The target is a non-specific lipid-transfer protein from the Rosaceae: MARFEVSARGFAFTVLLVSMVVTTPYATNATITCGEVTALLTPCIPFGVLGGIVPPDCCAGIKGLNAAQNTTEDRRIACTCIQEGAARIPLIDYDRINTLGDLCGSPCPYKVYPSTDCSQVS

The starting design is a 66-residue minibinder: DYEIDMLKEIFRLILAQGANREQFRGFKYKIRPYRNEEFVEFMVEELEDHGIDEEEIEEIIDFLLA

Predicted starting complex, target first:
């Protein structure tokens, strides 16, 4: 059983890279960027494609993203970033990714599909 | 093929997250159309880079290809 669990030996490199990102002031309160959205939501990609358990880092990213969306403009930008990012992932399940807010206890006020008009997000 | 490249990146992500049996099972079904010698070699190399020993690598690969 434990043989199917891969050790987190690579965490040393991952933690170092995350620490470098955390120490940079890329997360400003002025305007959210697609780079920030991508960085926060990258851990969610395996869930969106494969299903299964939502990784803890994905929920942390969802919570961080929802906390960073303070204005209508922030929500429209984030909506667009998610829509464009998901479109580059042809195996993604849109219904599954739209459940993440509820699964992580951080409900999102909008859903993102290829048909979503992000300019109408309030 | 961008689909193969995306599956490779997903494999890297699940290994970085401390992959468990459920993620390997989901991955097994997604890779079925793309299981070739080159993709298997990719998976072995990634597992080796994460410090997984050869015996466990064989078990993981056997599971993924079954």
């Amino acid at each position: 059983m434990a043989r199917f669990e891969v050790s987190a030996r690579g965490f040393a490199f991952t933690v170092l890279l995350v620490s470098m990102v955390v120490t940079t002031p890329y997360a400003t309160n002025a305007t959210i960027t697609c780079g920030e959205v991508t960085a926060l939501l990258t851990p969610c990609i395996p869930f969106g494609v494969l299903g299964g358990i939502v990784p803890p880092d994905c929920c942390a990213g969802i919570k961080g993203l929802n906390a960073a969306q303070n204005t209508t403009e922030d929500r429209r930008i984030a909506c667009t970033c998610i829509q464009e990012g998901a479109a580059r992932i042809p195996l993604i399940d849109y219904d599954r990714i739209n459940t993440l807010g509820d699964l992580c206890g951080s409900p999102c006020p909008y859903k993102v599909y290829p048909s979503t008009d992000c300019s109408q997000v309030s | 093929d961008y689909e193969i490249d995306m599956l490779k990146e997903i494999f890297r992500l699940i290994l970085a997250q401390g992959a468990n049996r459920e993620q390997f099972r989901g991955f097994k079904y997604k890779i079925r159309p793309y299981r070739n010698e080159e993709f298997v070699e990719f998976m072995v190399e990634e597992l080796e880079d994460h410090g997984i020993d050869e015996e466990e690598i064989e078990e993981i690969i056997d599971f993924l290809l079954a």

The site on the target comprises Thr42, Pro43, Ile45, Pro46, Phe47, Val49, Leu50, Asp57 and Arg88 in helices, and Gly51, Gly52, Ile53, Pro55, Ile89, Pro90 and Leu91 in loops. Every structure and binding outcome here is computed, and none is measured. Mutations are always in the binder, and the starting design, which has no reliable pose on the target, is the first running best.

Round 1 shortens a side chain in helix 1 with p.Leu13Val, and the variant shows poorer predicted binding. Neither version docks convincingly, so contacts cannot explain the drop. Valine has less reach than leucine and is less comfortable in a helix, and either could matter. Leu13 stays.

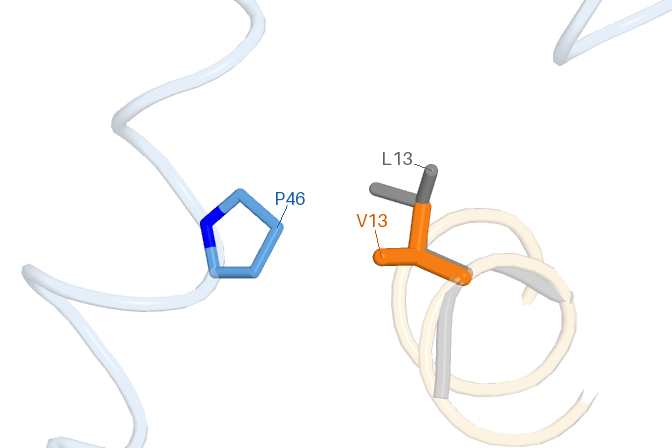
p.Leu13Val near target Pro46, with the old binder laid onto the new pose; in close-ups the old side chain is gray, the new one orange and target residues blue. Only one of the repeated predictions is pictured each time, with dashes for its possible hydrogen bonds; a bond that most other predictions lack is treated as absent in the text.

Round 2 is p.Ile60Val, in helix 4, and the change seems to do nothing to predicted binding. The binder's placement is uncertain with or without the extra methyl group, leaving no interface to interpret. Ile60 stays.

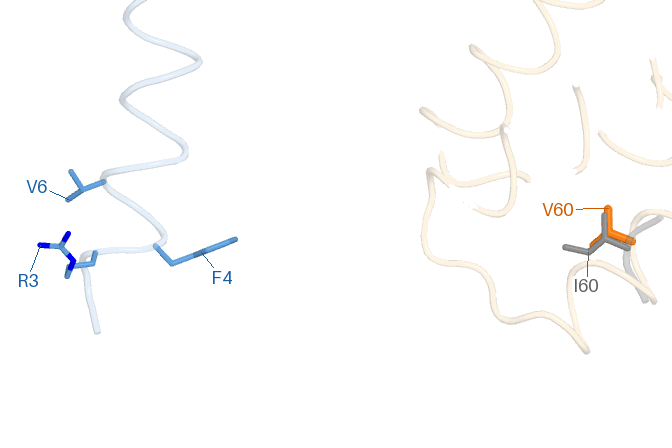
p.Ile60Val with target Arg3, Phe4 and Val6.

Once p.Gly26Ala is introduced in round 3, the modelled interaction strengthens. The binder now takes a credible pose, with Ala26 in helix 2 resting against target Leu50. The added methyl offers a nonpolar surface that glycine lacks, and it probably steadies the helix too. This variant becomes the running best.

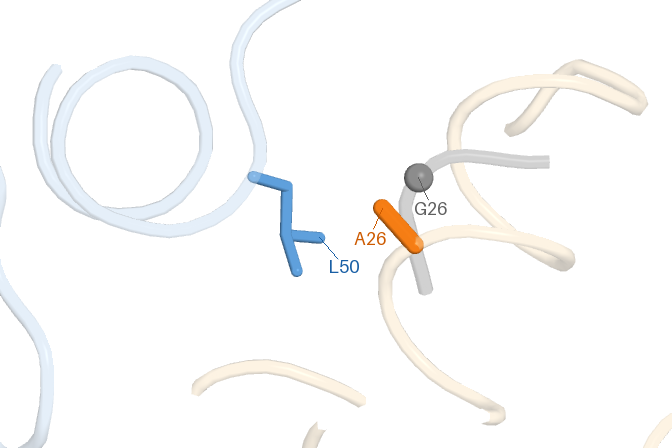
p.Gly26Ala with target Leu50.

Relative to the running best, p.Leu13Trp in round 4 makes the predicted interaction far weaker. Leu13 lies against target Thr42 and Pro46, whereas the tryptophan variant has no dependable pose. The indole is probably too bulky to fit against this target helix. Leu13 stays.

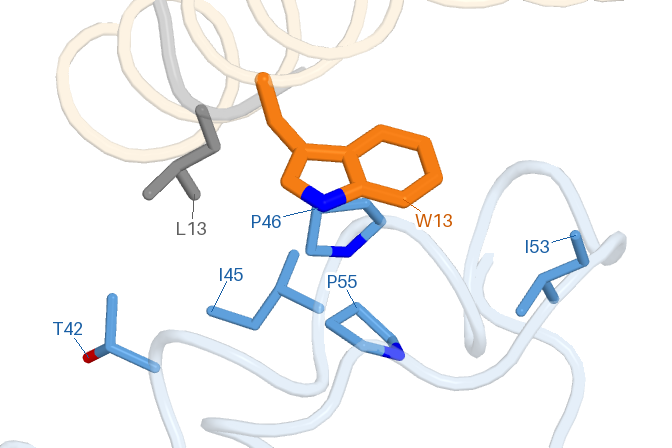
p.Leu13Trp with target Thr42, Ile45, Pro46, Ile53 and Pro55.

Round 5 pairs p.Ile10Leu with p.Glu59His, and the variant shows poorer predicted binding. Beforehand, Ile10 in helix 1 nestles among target Ile45, Val49 and Leu50, while Glu59 in helix 4 touches target Ala2. Afterwards the pose is unreliable. Shifting a branch point could spoil the hydrophobic fit, but the histidine may equally be responsible. Neither mutation is kept.

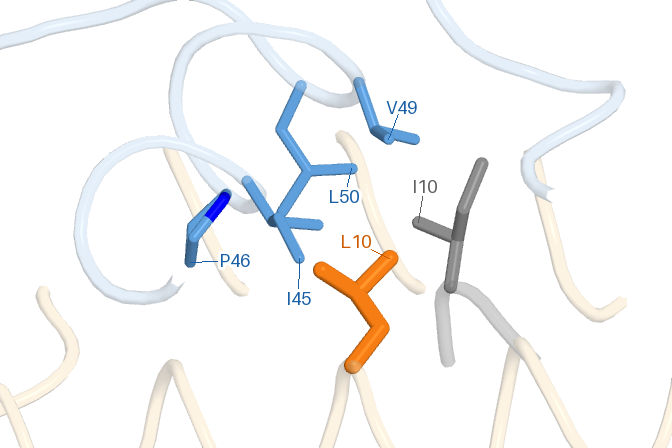
p.Ile10Leu with target Ile45, Pro46, Val49 and Leu50.

In round 6, the p.Gln17Tyr change seems to hurt predicted binding. Gln17 in helix 1 hydrogen-bonds to the backbone of target Pro43 and leans on Pro55. With tyrosine there, the binder finds no settled placement, perhaps because the ring cannot replace that bond in this arrangement. The running best stands.

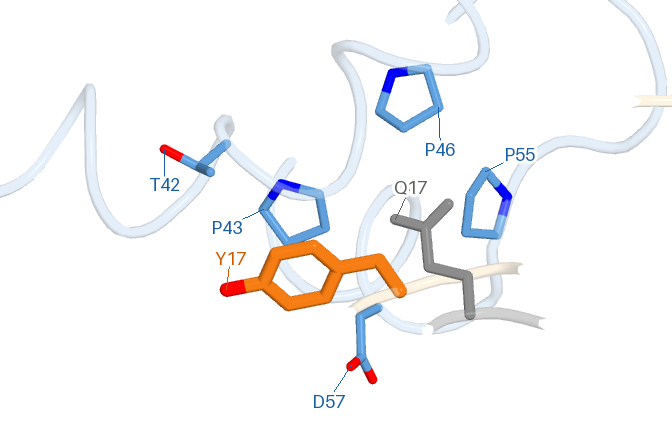
p.Gln17Tyr with target Thr42, Pro43, Pro46, Pro55 and Asp57.

Once p.Gln17Tyr and p.Asn20Asp are introduced together in round 7, the modelled interaction strengthens. The pose shifts, and Tyr17 gives up the glutamine's hydrogen bond to lie against target Pro43, Pro55 and Asp57. Aromatic rings often pair well with prolines. Loop residue 20 leaves target Glu5 and, as aspartate, touches Ile53 and hydrogen-bonds to its backbone. Binder Gln23 also gains contact with target Leu50 and hydrogen bonds to the backbone of Gly51 and Ile53.

Since tyrosine alone fares worse, Asp20 makes the difference between these two rounds, plausibly by securing a pose that suits the ring. Whether it would help without Tyr17 is untested. Both mutations enter the running best.

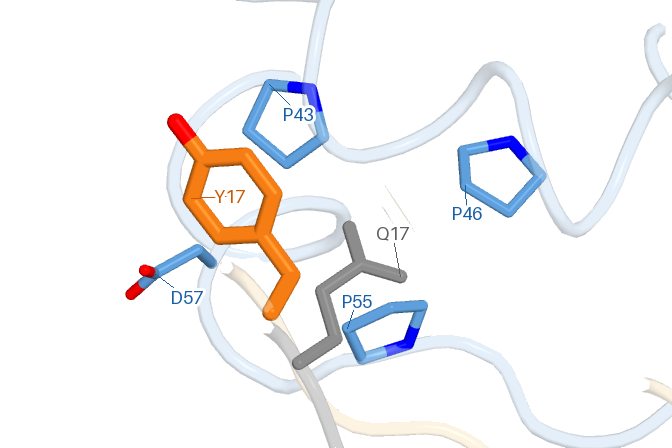
p.Gln17Tyr with target Pro43, Pro46, Pro55 and Asp57.

Relative to the running best, p.Asp20Ser in round 8 makes the predicted interaction far weaker. Asp20 holds the backbone of target Ile53, and with serine the whole pose becomes doubtful. A carboxylate is a strong hydrogen-bond acceptor, and neither the shorter serine nor the earlier neutral asparagine appears able to stand in for it. Asp20 stays.

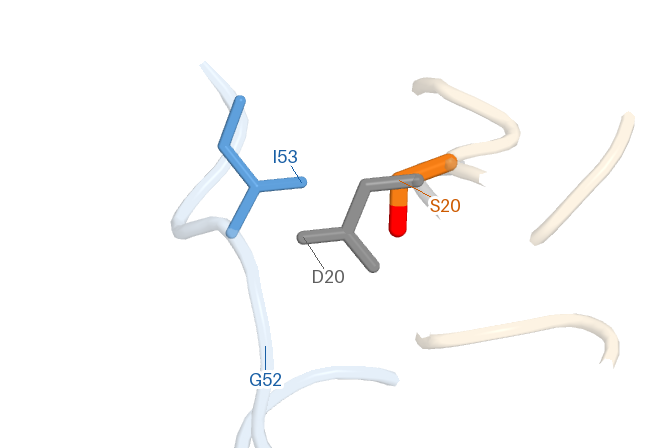
p.Asp20Ser with target Gly52 and Ile53, the variant laid onto the earlier design's pose.

In round 9, the p.Ala26Met variant shows essentially unchanged predicted binding. Methionine meets target Leu50 just as alanine does and finds no new partner. The position apparently has room for a longer side chain, but a methyl is enough. Ala26 stays.

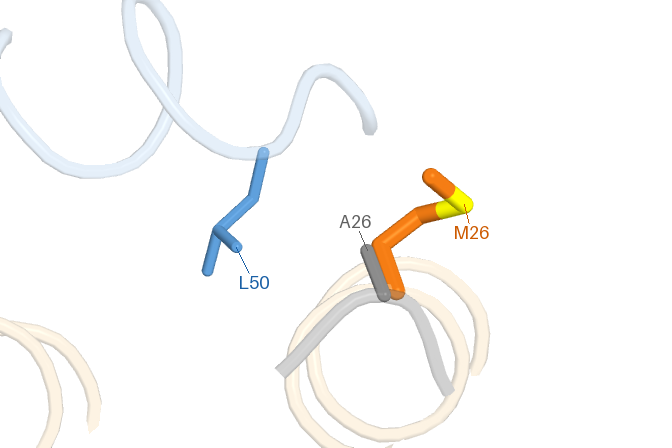
p.Ala26Met with target Leu50.

Round 10 is p.Phe27Trp, in helix 2, and the change seems to hurt predicted binding badly. Phe27 sits against target Leu50, which Trp27 only grazes. Binder Ile10 also loses Leu50, while Ile14 picks it up. The larger ring seems to rearrange the hydrophobic cluster around this leucine. Phe27 stays.

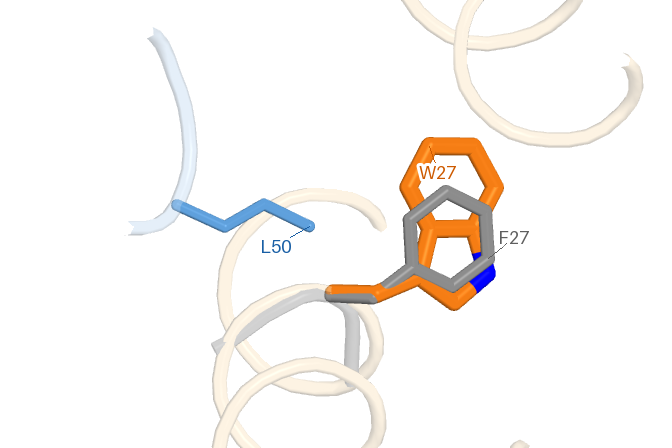
p.Phe27Trp with target Leu50.

Once p.Glu3Asp is introduced in round 11, the modelled interaction weakens. Glu3, early in helix 1, reaches target Leu91, but aspartate makes no consistent contact. The charge is the same, so the missing methylene or aspartate's lower helix propensity is the likelier cause. Glu3 stays.

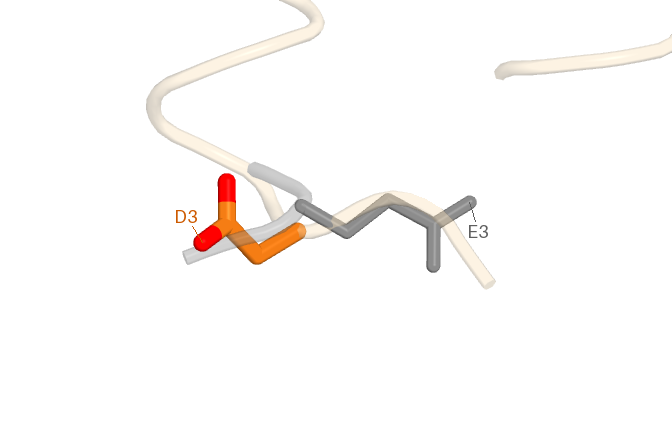
p.Glu3Asp, with the old binder laid onto the new pose and no target residue close enough to draw.

Relative to the running best, p.Leu13Tyr in round 12 makes the predicted interaction far weaker. Leu13 now fits against target Thr42, Ile45 and Pro46, and tyrosine leaves the binder without a trustworthy pose. With valine and both aromatics faring worse, this spot appears to need leucine's intermediate size and shape. Leu13 stays.

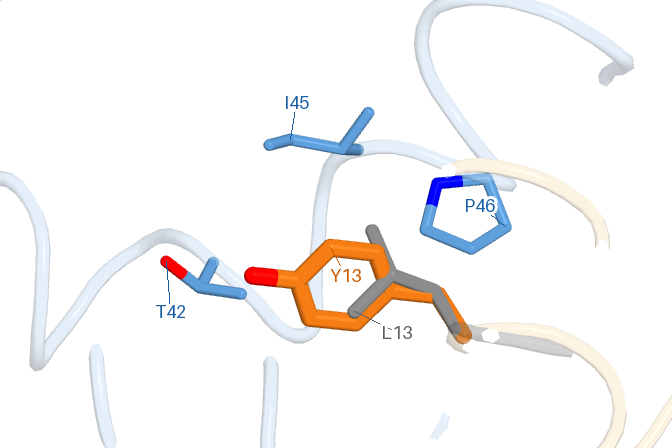
p.Leu13Tyr with target Thr42, Ile45 and Pro46, the variant laid onto the earlier design's pose.

In round 13, the p.Glu9Phe variant shows better predicted binding. Glu9 in helix 1 has no lasting partner on the target, whereas Phe9 covers Ile45. Binder Gln23 also settles against target Gly51. Replacing a charged group with a ring beside an isoleucine plausibly extends the hydrophobic interface. Phe9 joins the running best.

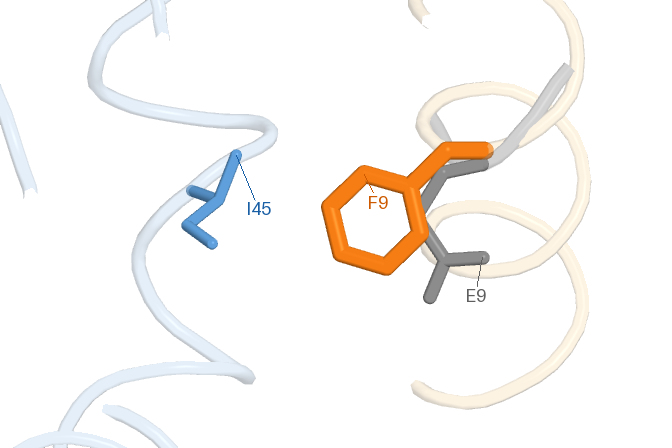
p.Glu9Phe with target Ile45.

In round 14, the p.Ile10Val change seems to hurt predicted binding. Val10 touches target Val49 and Leu50 just as Ile10 does, and binder Ile14 even gains Leu50, so the contacts alone do not explain the result. The smaller side chain may fill the space less snugly. Ile10 stays.

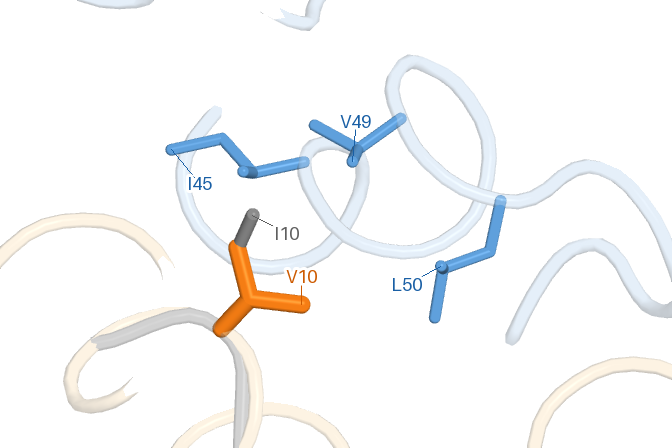
p.Ile10Val with target Ile45, Val49 and Leu50, the old binder laid onto the new pose.

Once p.Glu22Phe and p.Ala26Pro are introduced in round 15, the modelled interaction weakens sharply. In the running best these helix 2 residues meet target Gly52 and Leu50, respectively, but the double mutant cannot be placed reliably. Proline lacks the amide hydrogen that a helix needs and is a natural suspect, though the two effects are not separated. Both are dropped.

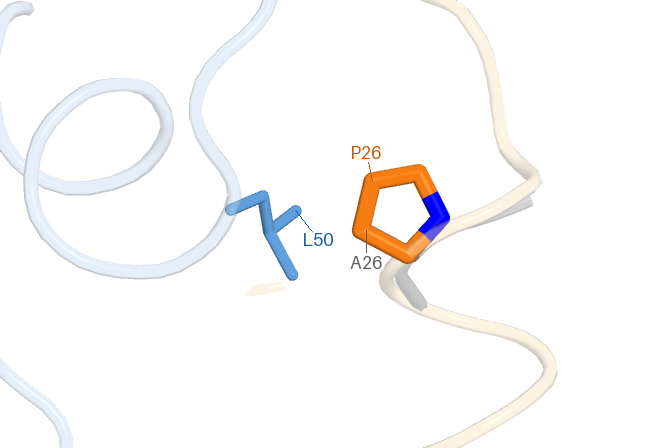
p.Ala26Pro with target Leu50, the variant laid onto the earlier design's pose.

Relative to the running best, p.Met6Thr in round 16 makes the predicted interaction weaker. Met6 in helix 1 reaches target Ile89, while threonine touches Leu91 instead. Binder Tyr2 also loses its hydrogen bond to the backbone of target Arg88 and its contact with Pro90. The long, flexible methionine probably helps seat this end of the helix. Met6 stays.

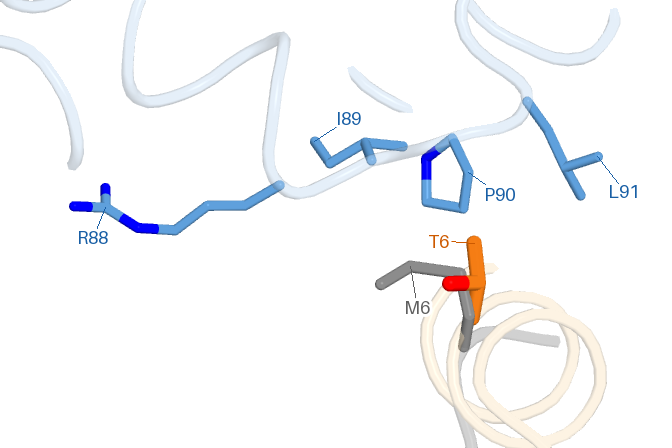
p.Met6Thr with target Arg88, Ile89, Pro90 and Leu91.

In round 17, the p.Phe9Tyr variant shows about the same predicted binding. Either ring covers target Ile45, and although binder Gln23 slips off target Gly51, that has little apparent cost. The ring seems to do the work, with the hydroxyl merely tolerated. Phe9 stays.

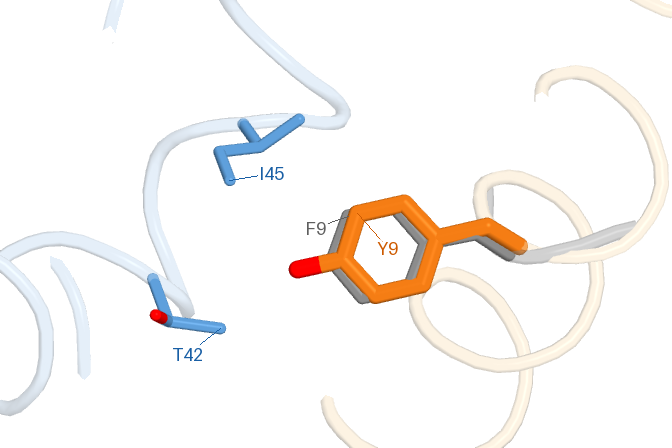
p.Phe9Tyr with target Thr42 and Ile45.

Round 18 is p.Ile14Met, in helix 1, and the change seems to help predicted binding greatly. Ile14 touches target Pro46, while Met14 spans both Pro46 and Leu50. Isoleucine reaches Leu50 in rounds 10 and 14 too, when a neighbour is altered and the design fares worse. Methionine's longer, unbranched chain may be able to bridge the two with the surrounding cluster intact. Met14 enters the running best.

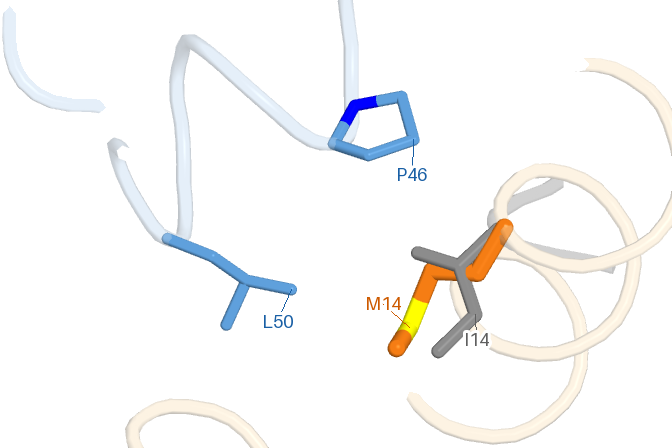
p.Ile14Met with target Pro46 and Leu50.

Once p.Lys28Arg is introduced in round 19, the modelled interaction persists essentially unaltered. Neither side chain at this helix 2 position engages the target steadily, and the positive charge is conserved. Lys28 stays.

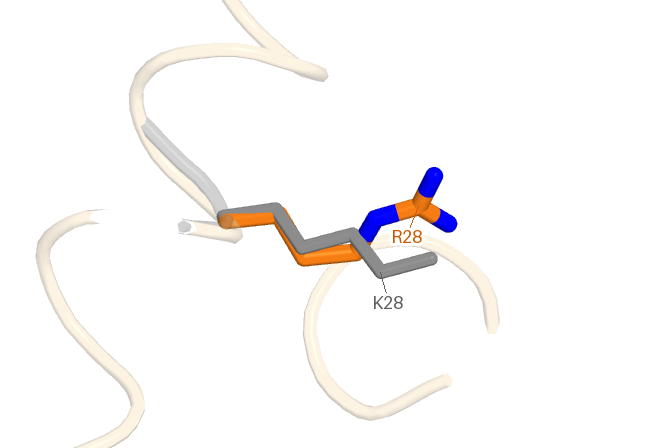
p.Lys28Arg, with no target residue close enough to draw.

The best design overall comes from round 18 and carries p.Glu9Phe, p.Ile14Met, p.Gln17Tyr, p.Asn20Asp and p.Gly26Ala. It has a confidently modelled interface and is predicted to bind far better than the start.

Its sequence is: DYEIDMLKFIFRLMLAYGADREQFRAFKYKIRPYRNEEFVEFMVEELEDHGIDEEEIEEIIDFLLA

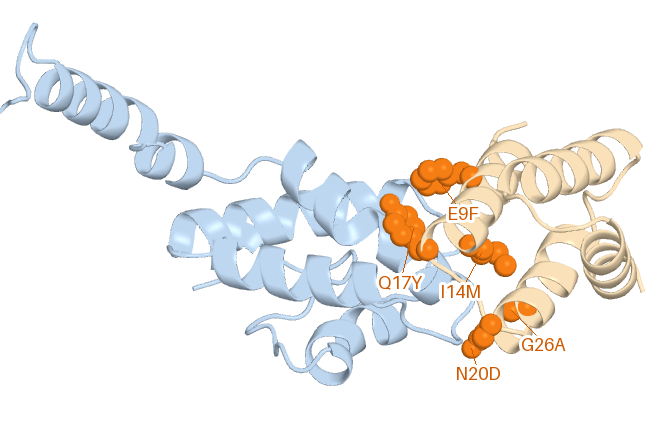
The whole final complex, with the target pale blue, the binder pale orange and side chains that differ from the start as orange spheres.

The predictions favor a closely fitted hydrophobic face against the target helix that carries Thr42, Ile45, Pro46, Val49 and Leu50. On binder helix 1, that means an aromatic ring at 9 over Ile45, isoleucine at 10 against Val49, leucine at 13 against Thr42, Ile45 and Pro46, and methionine at 14 bridging Pro46 and Leu50. Helix 2 surrounds Leu50 with phenylalanine at 27 and alanine or methionine at 26, joined by Gln23 and Lys30, which are never varied.

Around this core, the models favor hydrogen bonds to the target's backbone, from binder Asp20 to Ile53 and from Gln23 to Gly51 and Ile53. Tyrosine at 17 suits target Pro43, Pro55 and Asp57, but is favored only alongside Asp20. At the other end, binder Tyr2, Met6 and Leu7 hold the target stretch from Arg88 to Leu91.

The predictions disfavor large aromatics or valine at 13, tryptophan at 27, glycine at 26 and shortened side chains at 3, 6, 10 and 20. Proline at 26 is also best avoided, though it is tested only in a pair, and the conservative swaps at 28 and 60 offer no predicted gain.